Changing a minibinder against NosL

The target is NosL from Deinococci, an accessory protein of nitrous oxide reductase. The sequence used may cover just one domain.

Target sequence: MQRRTIIKGLLALPLGFGLLQPALAAARPLRVGVDACPYCNMTILDARYAAQMVTTTGKVYQYDDVGCLLDHLLGYGGPQATPKELYVADFATSERREARFIPTQEAHFLFNERIRTPMGVGLLAFSSSTALEAYLKERPQHAGEKLRWNELLARGRKQAWVPGYGR

The site is made of target loops, around A36 to D46, R96, R116 to G120 and P163 to Y165. The binder is a helical protein of 66 residues, and initially has no reliably modelled position on the target.

Starting binder: QDEEAFRRMSRELQELVYENAREPDAMAELEEIVRRYYEELRRSPLYRKFLFLARHFRRQLRAALQ

Predicted starting complex, target first:
């Protein structure tokens, strides 16, 4: 005879909750002042604009500007690399010396050439459209295009993001 | 090595523009850095990247002095 008390009391809660917290892939640490961009060769001094690639072999590339990651991925320069994981620093929550990386596919991008970025690309990444809009409320002079990662890739196929730097 | 020289140059330029832009001789210091690394890099495959970065940091320093 099965005890109905066990079946009823606990079935709905532990299974659903426990299955929703798998380990997620995480970006690797950026060493500000140490790591250098493989595309532009600059030492990375401001983590708020940074990006990262983890390759299929576990190599980690750090970038000082989102445009450098885009141009490297698109074959305009830099070492051969097969990407496995791609990240960008969330501008709203990152600090100059510490990036808070988010996956590129989850990011919402603001593009305006007047936004000063390390390579002059003018891209900022945000974890949500709400965070992007909050930034624009405080910086209305930076109004520009709102883009997702695949739109940045599509545009970059036509022309390199880093002005005058690619080959 | 050229990559090492280029990284030193980029660090000096970034520190000048990000940390010391309001110093009274900042533009003169920028041009001294550019002149010094020109001699090291003028025959390097990195020369075109060097010229681009020199122009880029001149623009950023002028903007910071506004």
């Amino acid at each position: 005879m099965q005890r109905r008390t066990i079946i009823k009391g606990l079935l709905a809660l532990p299974l659903g909750f426990g299955l929703l917290q798998p380990a997620l892939a995480a970006a690797r640490p950026l060493r500000v002042g140490v790591d250098a961009c493989p595309y532009c060769n600059m030492t990375i001094l401001d983590a708020r604009y940074a990006a990262q690639m983890v390759t299929t072999t576990g190599k980690v590339y750090q970038y000082d500007d989102v445009g450098c990651l885009l141009d490297h991925l698109l074959g305009y320069g830099g070492p051969q690399a097969t990407p496995k994981e791609l990240y960008v620093a969330d501008f709203a929550t990152s600090e100059r010396r510490e990036a808070r990386f988010i996956p590129t596919q989850e990011a919402h991008f603001l593009f305006n050439e007047r936004i000063r970025t390390p390579m002059g690309v003018g891209l900022l990444a945000f974890s949500s459209s709400t965070a992007l809009e909050a930034y624009l409320k405080e910086r209305p002079q930076h109004a520009g295009e709102k883009l997702r990662w695949n739109e940045l890739l599509a545009r970059g196929r036509k022309q390199a993001w880093v002005p005058g730097y690619g080959r | 090595q050229d990559e090492e020289a280029f990284r030193r140059m980029s660090r000096e330029l970034q520190e000048l523009v990000y940390e010391n832009a309001r110093e009274p001789d900042a533009m003169a210091e920028l041009e001294e850095i550019v002149r010094r690394y020109y001699e090291e890099l003028r025959r390097s495959p990195l020369y075109r990247k060097f010229l681009f970065l020199a122009r880029h940091f001149r623009r950023q320093l002028r903007a910071a002095l506004q």

All structures and effects here come from computational prediction, and real binding may differ. Each variant is compared with the parent sequence, meaning the best design up to that point.

1. The binder's E3, in helix 1, and Q60, in helix 3, have no dependable contacts yet. Is it true that E3D+Q60K would leave binding unaffected? No, predicted binding drops, and the starting sequence remains the parent. Neither design settles on the target, so contacts cannot explain the difference.

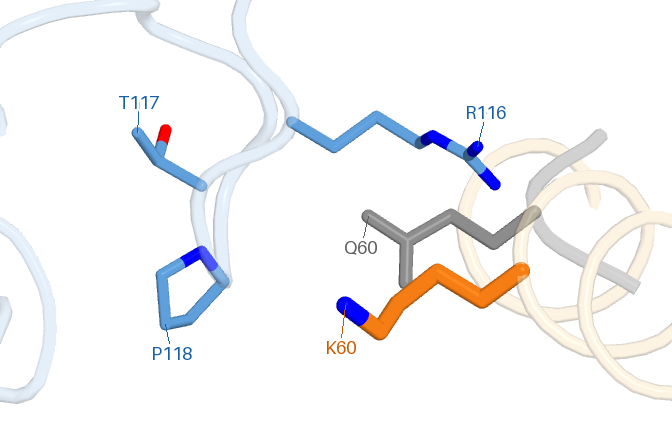
Q60K near target R116, T117 and P118, with the old side chain gray, the new one orange and target residues blue. In every panel, a dashed line is a polar contact in that particular model; the text follows the consensus of the predictions, so the two can differ.

2. The binder's R7, in helix 1, and L53, in helix 3, also lack known partners. Is R7Q+L53I likely to be harmful? No, it is predicted to be beneficial, and it becomes the parent sequence. The binder now has a defined position, with Q7 against the target's A36 and I53 against its M42 and M119. Branched, nonpolar isoleucine plausibly fits those methionines, though either change could be responsible.

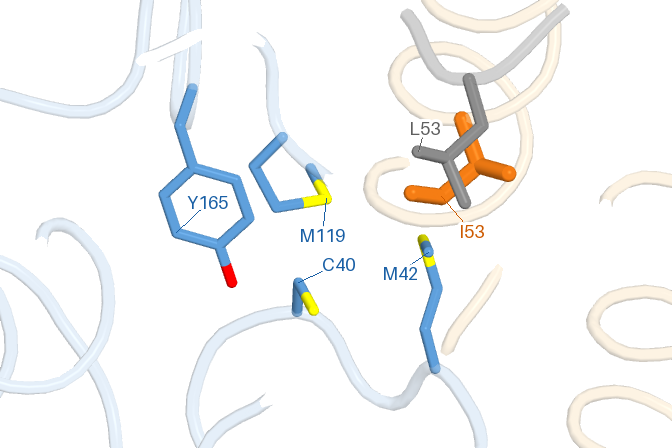
L53I with target C40, M42, M119 and Y165.

3. Binder Y18 grazes the target's R116 to P118, while binder K49 hydrogen-bonds to N41 and the Y39 backbone and rests on Y165. Might Y18A+K49M make a weaker binder? Yes, a much weaker one in the prediction, and it is set aside. No reliable placement remains. Methionine lacks lysine's hydrogen-bonding amino group, a likely cost, although removing the Y18 ring may also matter.

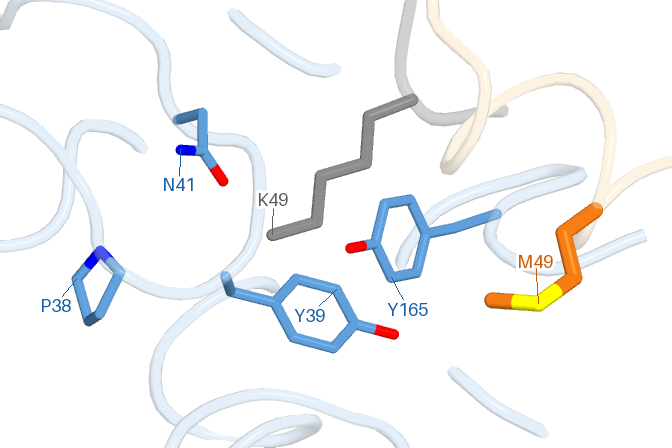
K49M overlaid on the parent's pose, with target P38, Y39, N41 and Y165.

4. In helix 3, H56 hydrogen-bonds to the target's P118 backbone and touches M119, and F57 lies against target M42. After H56W+F57Y, does binding go down? No, predicted binding goes up, and both changes are kept. W56 bonds to the backbone of target T117 and P118 and covers G120. Y57 keeps M42 and adds a bond to the P118 backbone, while binder Q60 trades its hydrogen bond to target R116 for packing. Large rings bearing hydrogen-bond donors seem to suit this loop's exposed backbone.

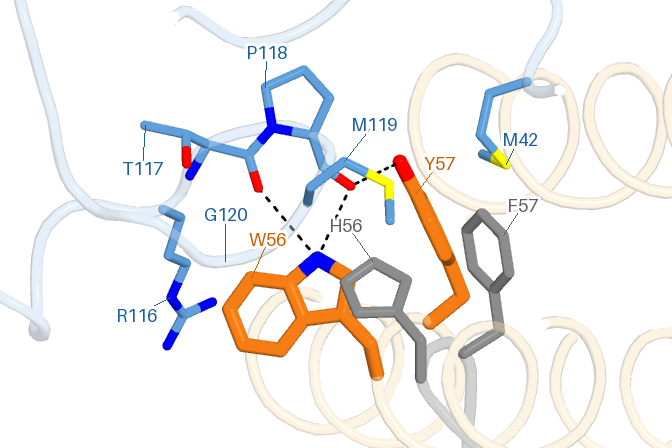
H56W+F57Y with target M42 and R116 to G120.

5. Binder R11 hydrogen-bonds to the backbone of target G33, and binder A63 just reaches target R116. Is R11L+A63K harmful or helpful? Very harmful, the model suggests, so the parent sequence stays. The variant has no dependable binding position. Leucine cannot make the G33 bond, and lysine brings a positive charge near R116, but their effects cannot be separated here.

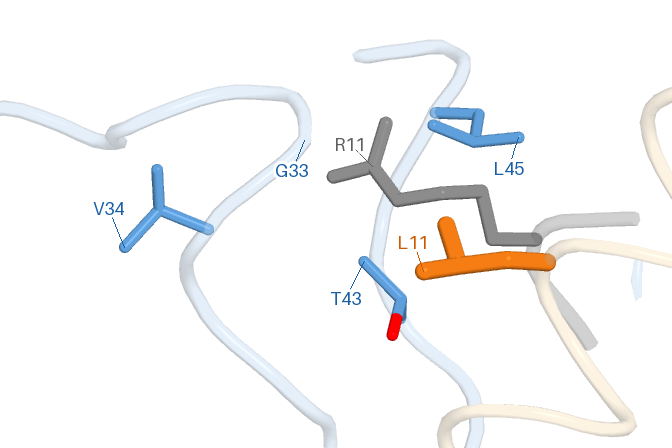
R11L with target G33, V34, T43 and L45.

6. Binder Q7 rests on target A36 and bonds through its own backbone to T43, while R11 reaches the target's G33 backbone. Would Q7E+R11E leave binding unaffected? No, computed binding falls sharply, and the pair is dropped. The model cannot place this variant with confidence. Glutamates a helical turn apart may be unwelcome beside a loop offering backbone carbonyls and the acidic D35.

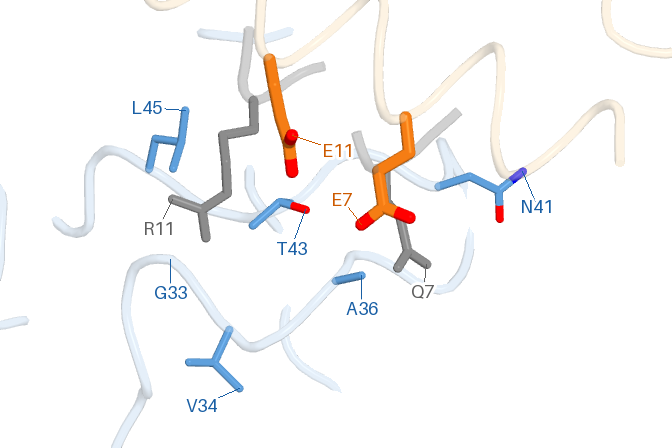
Q7E+R11E with target G33, V34, A36, N41, T43 and L45.

7. Along helix 1 from Q7 and its A36 contact, binder Q14 lies against target M42 and L45 and hydrogen-bonds to the T43 backbone. Is Q7T+Q14M likely to be harmful? Yes, it is predicted to be very harmful, and is not kept. The binder loses its defined position. Methionine could preserve the packing but not the amide's hydrogen bond, and threonine may be too short to replace Q7.

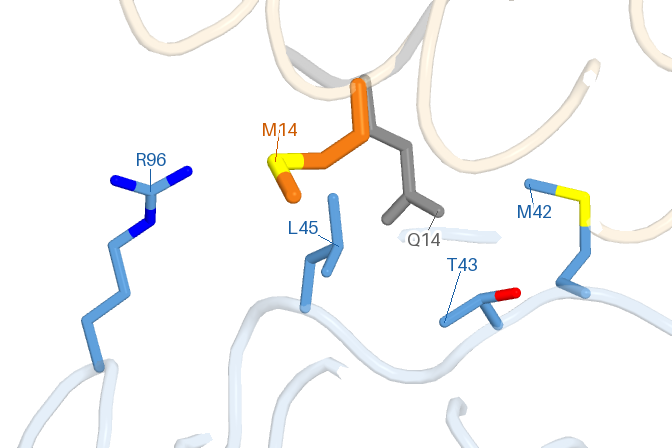
Q14M overlaid on the parent's pose, with target M42, T43, L45 and R96.

8. Binder Q14 and Y57 both touch target M42, and they bond to the target backbone at T43 and P118 respectively. Does Q14R+Y57R make this a weaker binder? Yes, far weaker as modelled, and the parent sequence stands. No trustworthy complex emerges. Arginine can donate hydrogen bonds, but crowding positive charges around a nonpolar methionine probably spoils the fit.

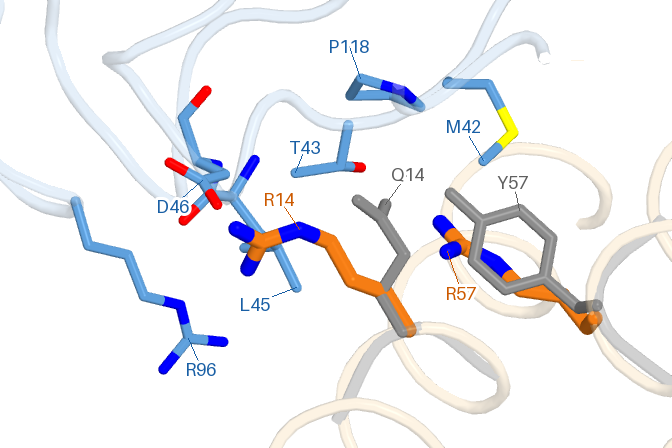
Q14R+Y57R overlaid on the parent's pose, with target M42, T43, L45, D46, R96 and P118.

9. The binder's F6 sits against target N41 and M42, next to Q7 on target A36. With F6Q+Q7R, does binding go down? Yes, predicted binding goes down steeply, and neither change is kept. The placement becomes uncertain. Glutamine removes a ring that probably shields M42, and arginine restores the residue of the unplaced starting design, so both are suspects.

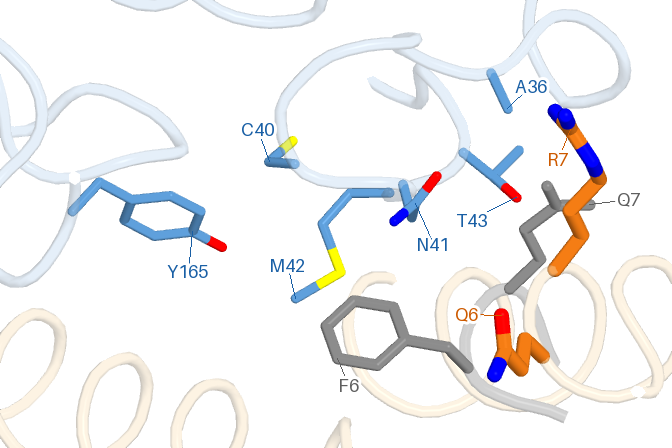
F6Q+Q7R with target A36, C40, N41, M42, T43 and Y165.

10. In helix 1, E15 brushes target L45 and E19 forms a salt bridge with target R96. Is E15H+E19K harmful or helpful? Strongly harmful, according to the prediction, so it is discarded. The variant finds no stable position. Lysine puts a like charge opposite R96, which probably turns attraction into repulsion, while the histidine's share is unknown.

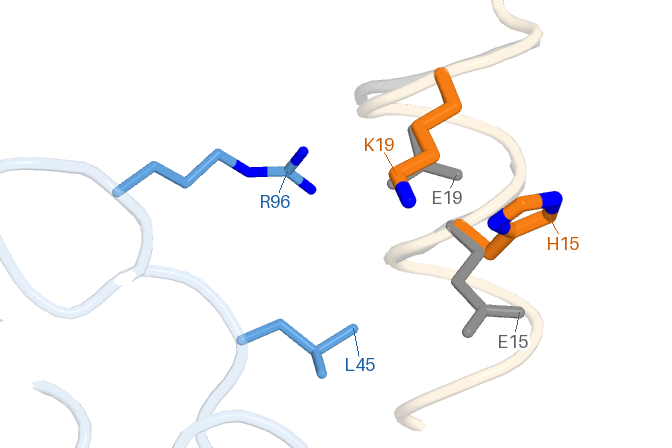
E15H+E19K overlaid on the parent's pose, with target L45 and R96.

11. The same glutamates, E15 near target L45 and E19 paired with target R96, can be shortened without losing their charge. Is it true that E15D+E19D would leave binding unaffected? No, binding is expected to drop, and the glutamates stay. Both contacts survive, and binder Q60 even regains its hydrogen bond to target R116, so the contacts do not explain the decline. Aspartate's poorer fit in helices is one possibility.

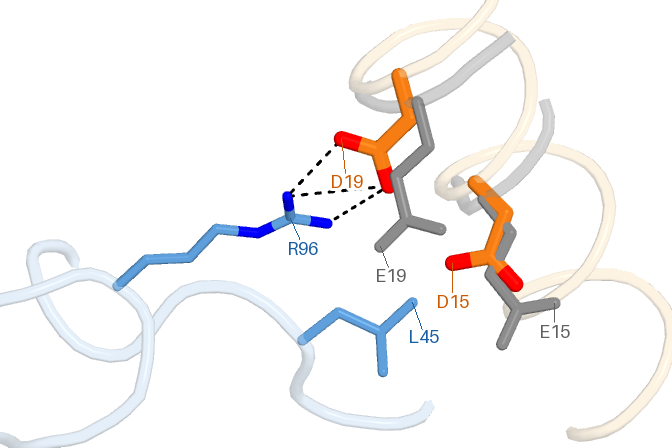
E15D+E19D with target L45 and R96.

12. Binder F6 covers target N41 and M42, and L46, in the binder's helix 3, lightly touches N41. Is F6R+L46S likely to be harmful? Yes, the predicted harm is large, and the parent sequence is unchanged. No convincing arrangement with the target remains. Both changes replace nonpolar side chains with polar ones, and this second setback without F6 suggests, without proving, that its ring matters.

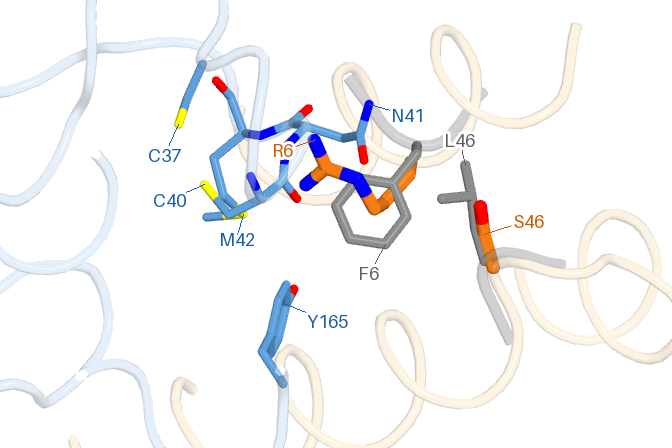
F6R+L46S overlaid on the parent's pose, with target C37, C40, N41, M42 and Y165.

13. Binder Q7 contacts target A36 and T43, and binder E19 pairs with target R96. Might Q7M+E19A weaken the binder? Yes, considerably in the model, and it is not carried forward. Its position on the target is unresolved. Alanine cannot form the salt bridge, and methionine keeps glutamine's approximate size without its polar tip, so either loss could contribute.

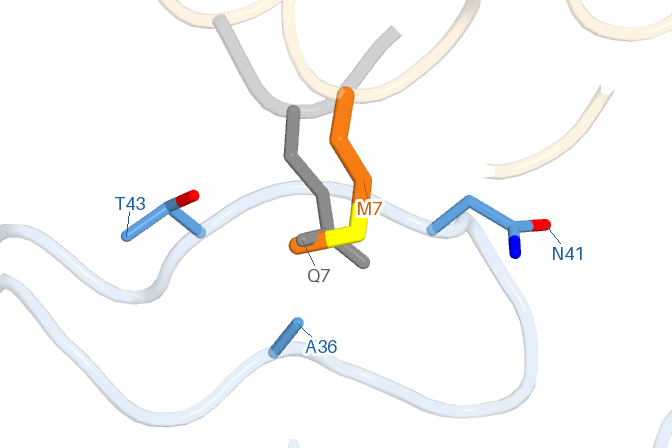
Q7M with target A36, N41 and T43.

14. Binder Q7 lies on target A36, and binder R11 bonds to the target's G33 backbone. After Q7Y+R11I, does binding go down? Yes, computed binding goes down a long way, and the pair is rejected. Again there is no reliable placement. Tyrosine may be too bulky beside A36, and isoleucine's effect is not isolated.

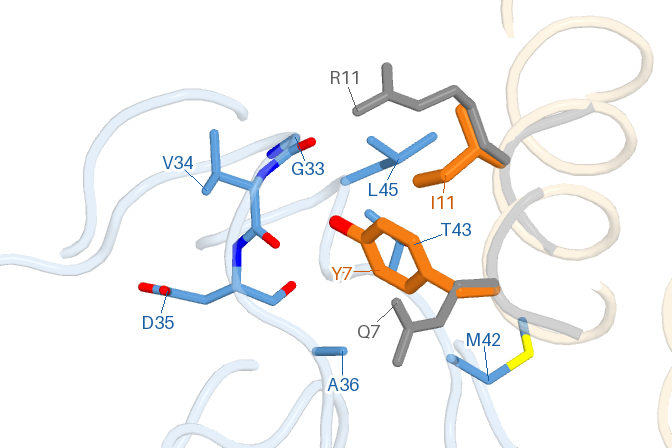
Q7Y+R11I overlaid on the parent's pose, with target G33 to A36, M42, T43 and L45.

15. Binder R11 has its bond to target G33, while E29, in helix 2, has no lasting target contact. Is R11V+E29R harmful or helpful? Helpful, by prediction, and this becomes the parent sequence. V11 nestles against target T43, binder Q7 loses its backbone bond to T43, and R29 still makes no steady contact. The G33 bond is thus dispensable, and earlier setbacks at position 11 may reflect the accompanying changes or a poorer side-chain fit. Compact valine plausibly suits T43, though R29 could help indirectly.

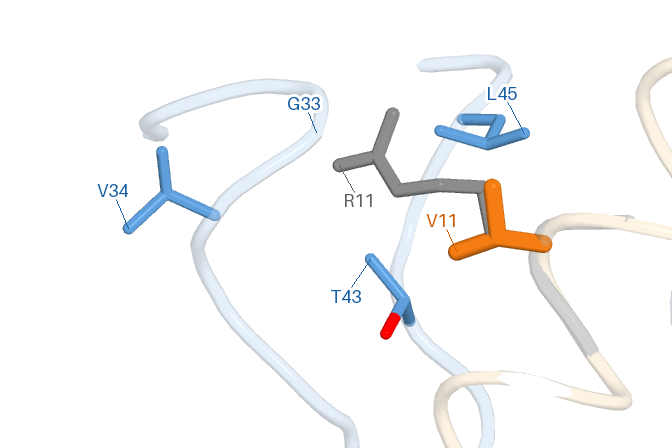
R11V with target G33, V34, T43 and L45.

16. Binder K49 bonds to target Y39 and N41 and rests on Y165, while W56 bonds to the target's T117 and P118 backbone and covers M119 and G120. Would K49L+W56N leave binding unaffected? No, predicted binding drops greatly, and both original residues stay. L49 only leans on target C40, and N56 contacts just M119, through packing and a backbone bond. Binder V11 and F52 newly touch target L45 and V162 respectively, which apparently cannot make up for losing the amino group and the broad ring.

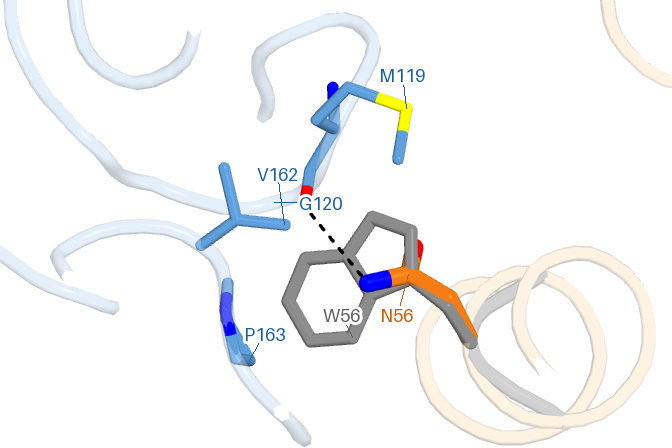
W56N with the old binder overlaid on the new pose, beside target M119, G120, V162 and P163.

17. Binder E3 skims target N41, and F52, in helix 3, sits among target M119, P163 and Y165. Is E3L+F52Y likely to be harmful? No, it is expected to be beneficial, and both changes join the parent sequence. L3 lies against N41, and Y52 keeps the ring contacts while adding a hydrogen bond to the M119 backbone. Binder K49 loses its bond to N41. The added packing and hydroxyl probably outweigh that, though neither change is tested alone.

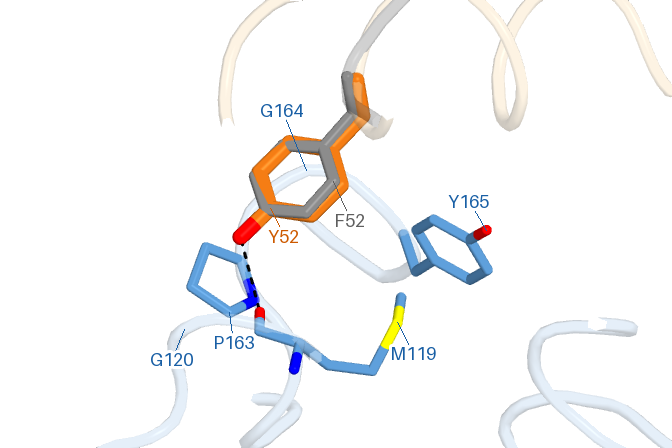
F52Y with target M119, G120, P163, G164 and Y165.

18. Binder K49 holds the target's Y39 backbone and Y165, and W56 spans target R116 to G120. Does K49R+W56Y make a weaker binder? Not weaker, just about equivalent in the prediction, so the parent sequence is retained. R49 keeps those contacts and restores the bond to target N41. Y56 keeps T117, M119 and G120 but gives up R116 and the P118 bond, while binder Y52 gains target G164. The chemistry may simply be similar enough, or a gain may offset a loss.

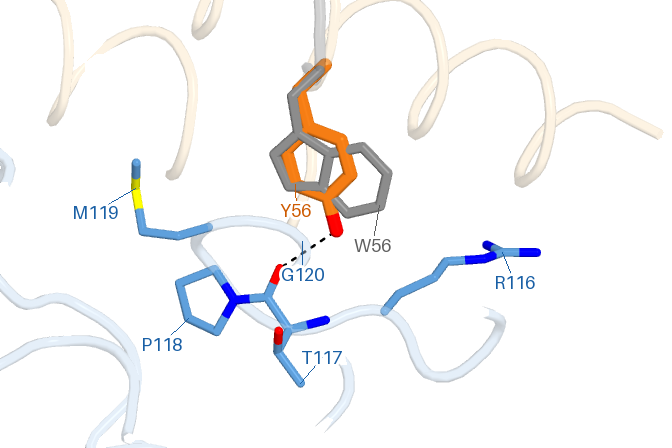
W56Y with target R116 to G120.

The best design overall is variant 17, carrying E3L+R7Q+R11V+E29R+F52Y+L53I+H56W+F57Y. It has a confidently modelled interface and is predicted to bind far better than the start.

Final binder: QDLEAFQRMSVELQELVYENAREPDAMARLEEIVRRYYEELRRSPLYRKFLYIARWYRRQLRAALQ

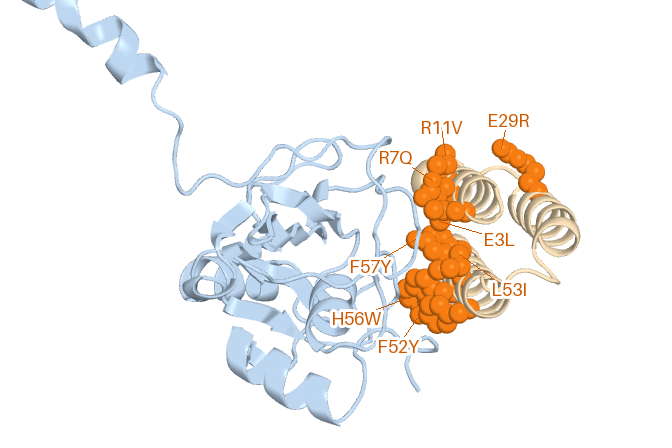
The whole final complex, with the target pale blue, the binder pale orange and side chains that differ from the start as orange spheres.

What does this target want from a binder? The predictions favor helices 1 and 3 meeting around the target's M42 and M119. On helix 1, they favor nonpolar L3, F6 and V11 against target N41 to T43, glutamine at 7 beside target A36, and S10 and Q14 bonding to the T43 backbone. At the edge, they favor keeping glutamate at 19, facing target R96.

On helix 3, they favor nonpolar I53 between the methionines, and rings with hydrogen-bond donors at 52, 56 and 57 to engage the target backbone from T117 to M119. Position 49 appears to need a long, positively charged donor, lysine or arginine, for the target's Y39 backbone.

The predictions disfavor nonpolar residues at 49, a small side chain at 56, polar replacements for F6, arginines at 14 and 57, shortened acids at 15 and 19, loss of the negative charge at 19, and every replacement tried for Q7. Since changes always come in pairs, each preference for a single position remains an inference.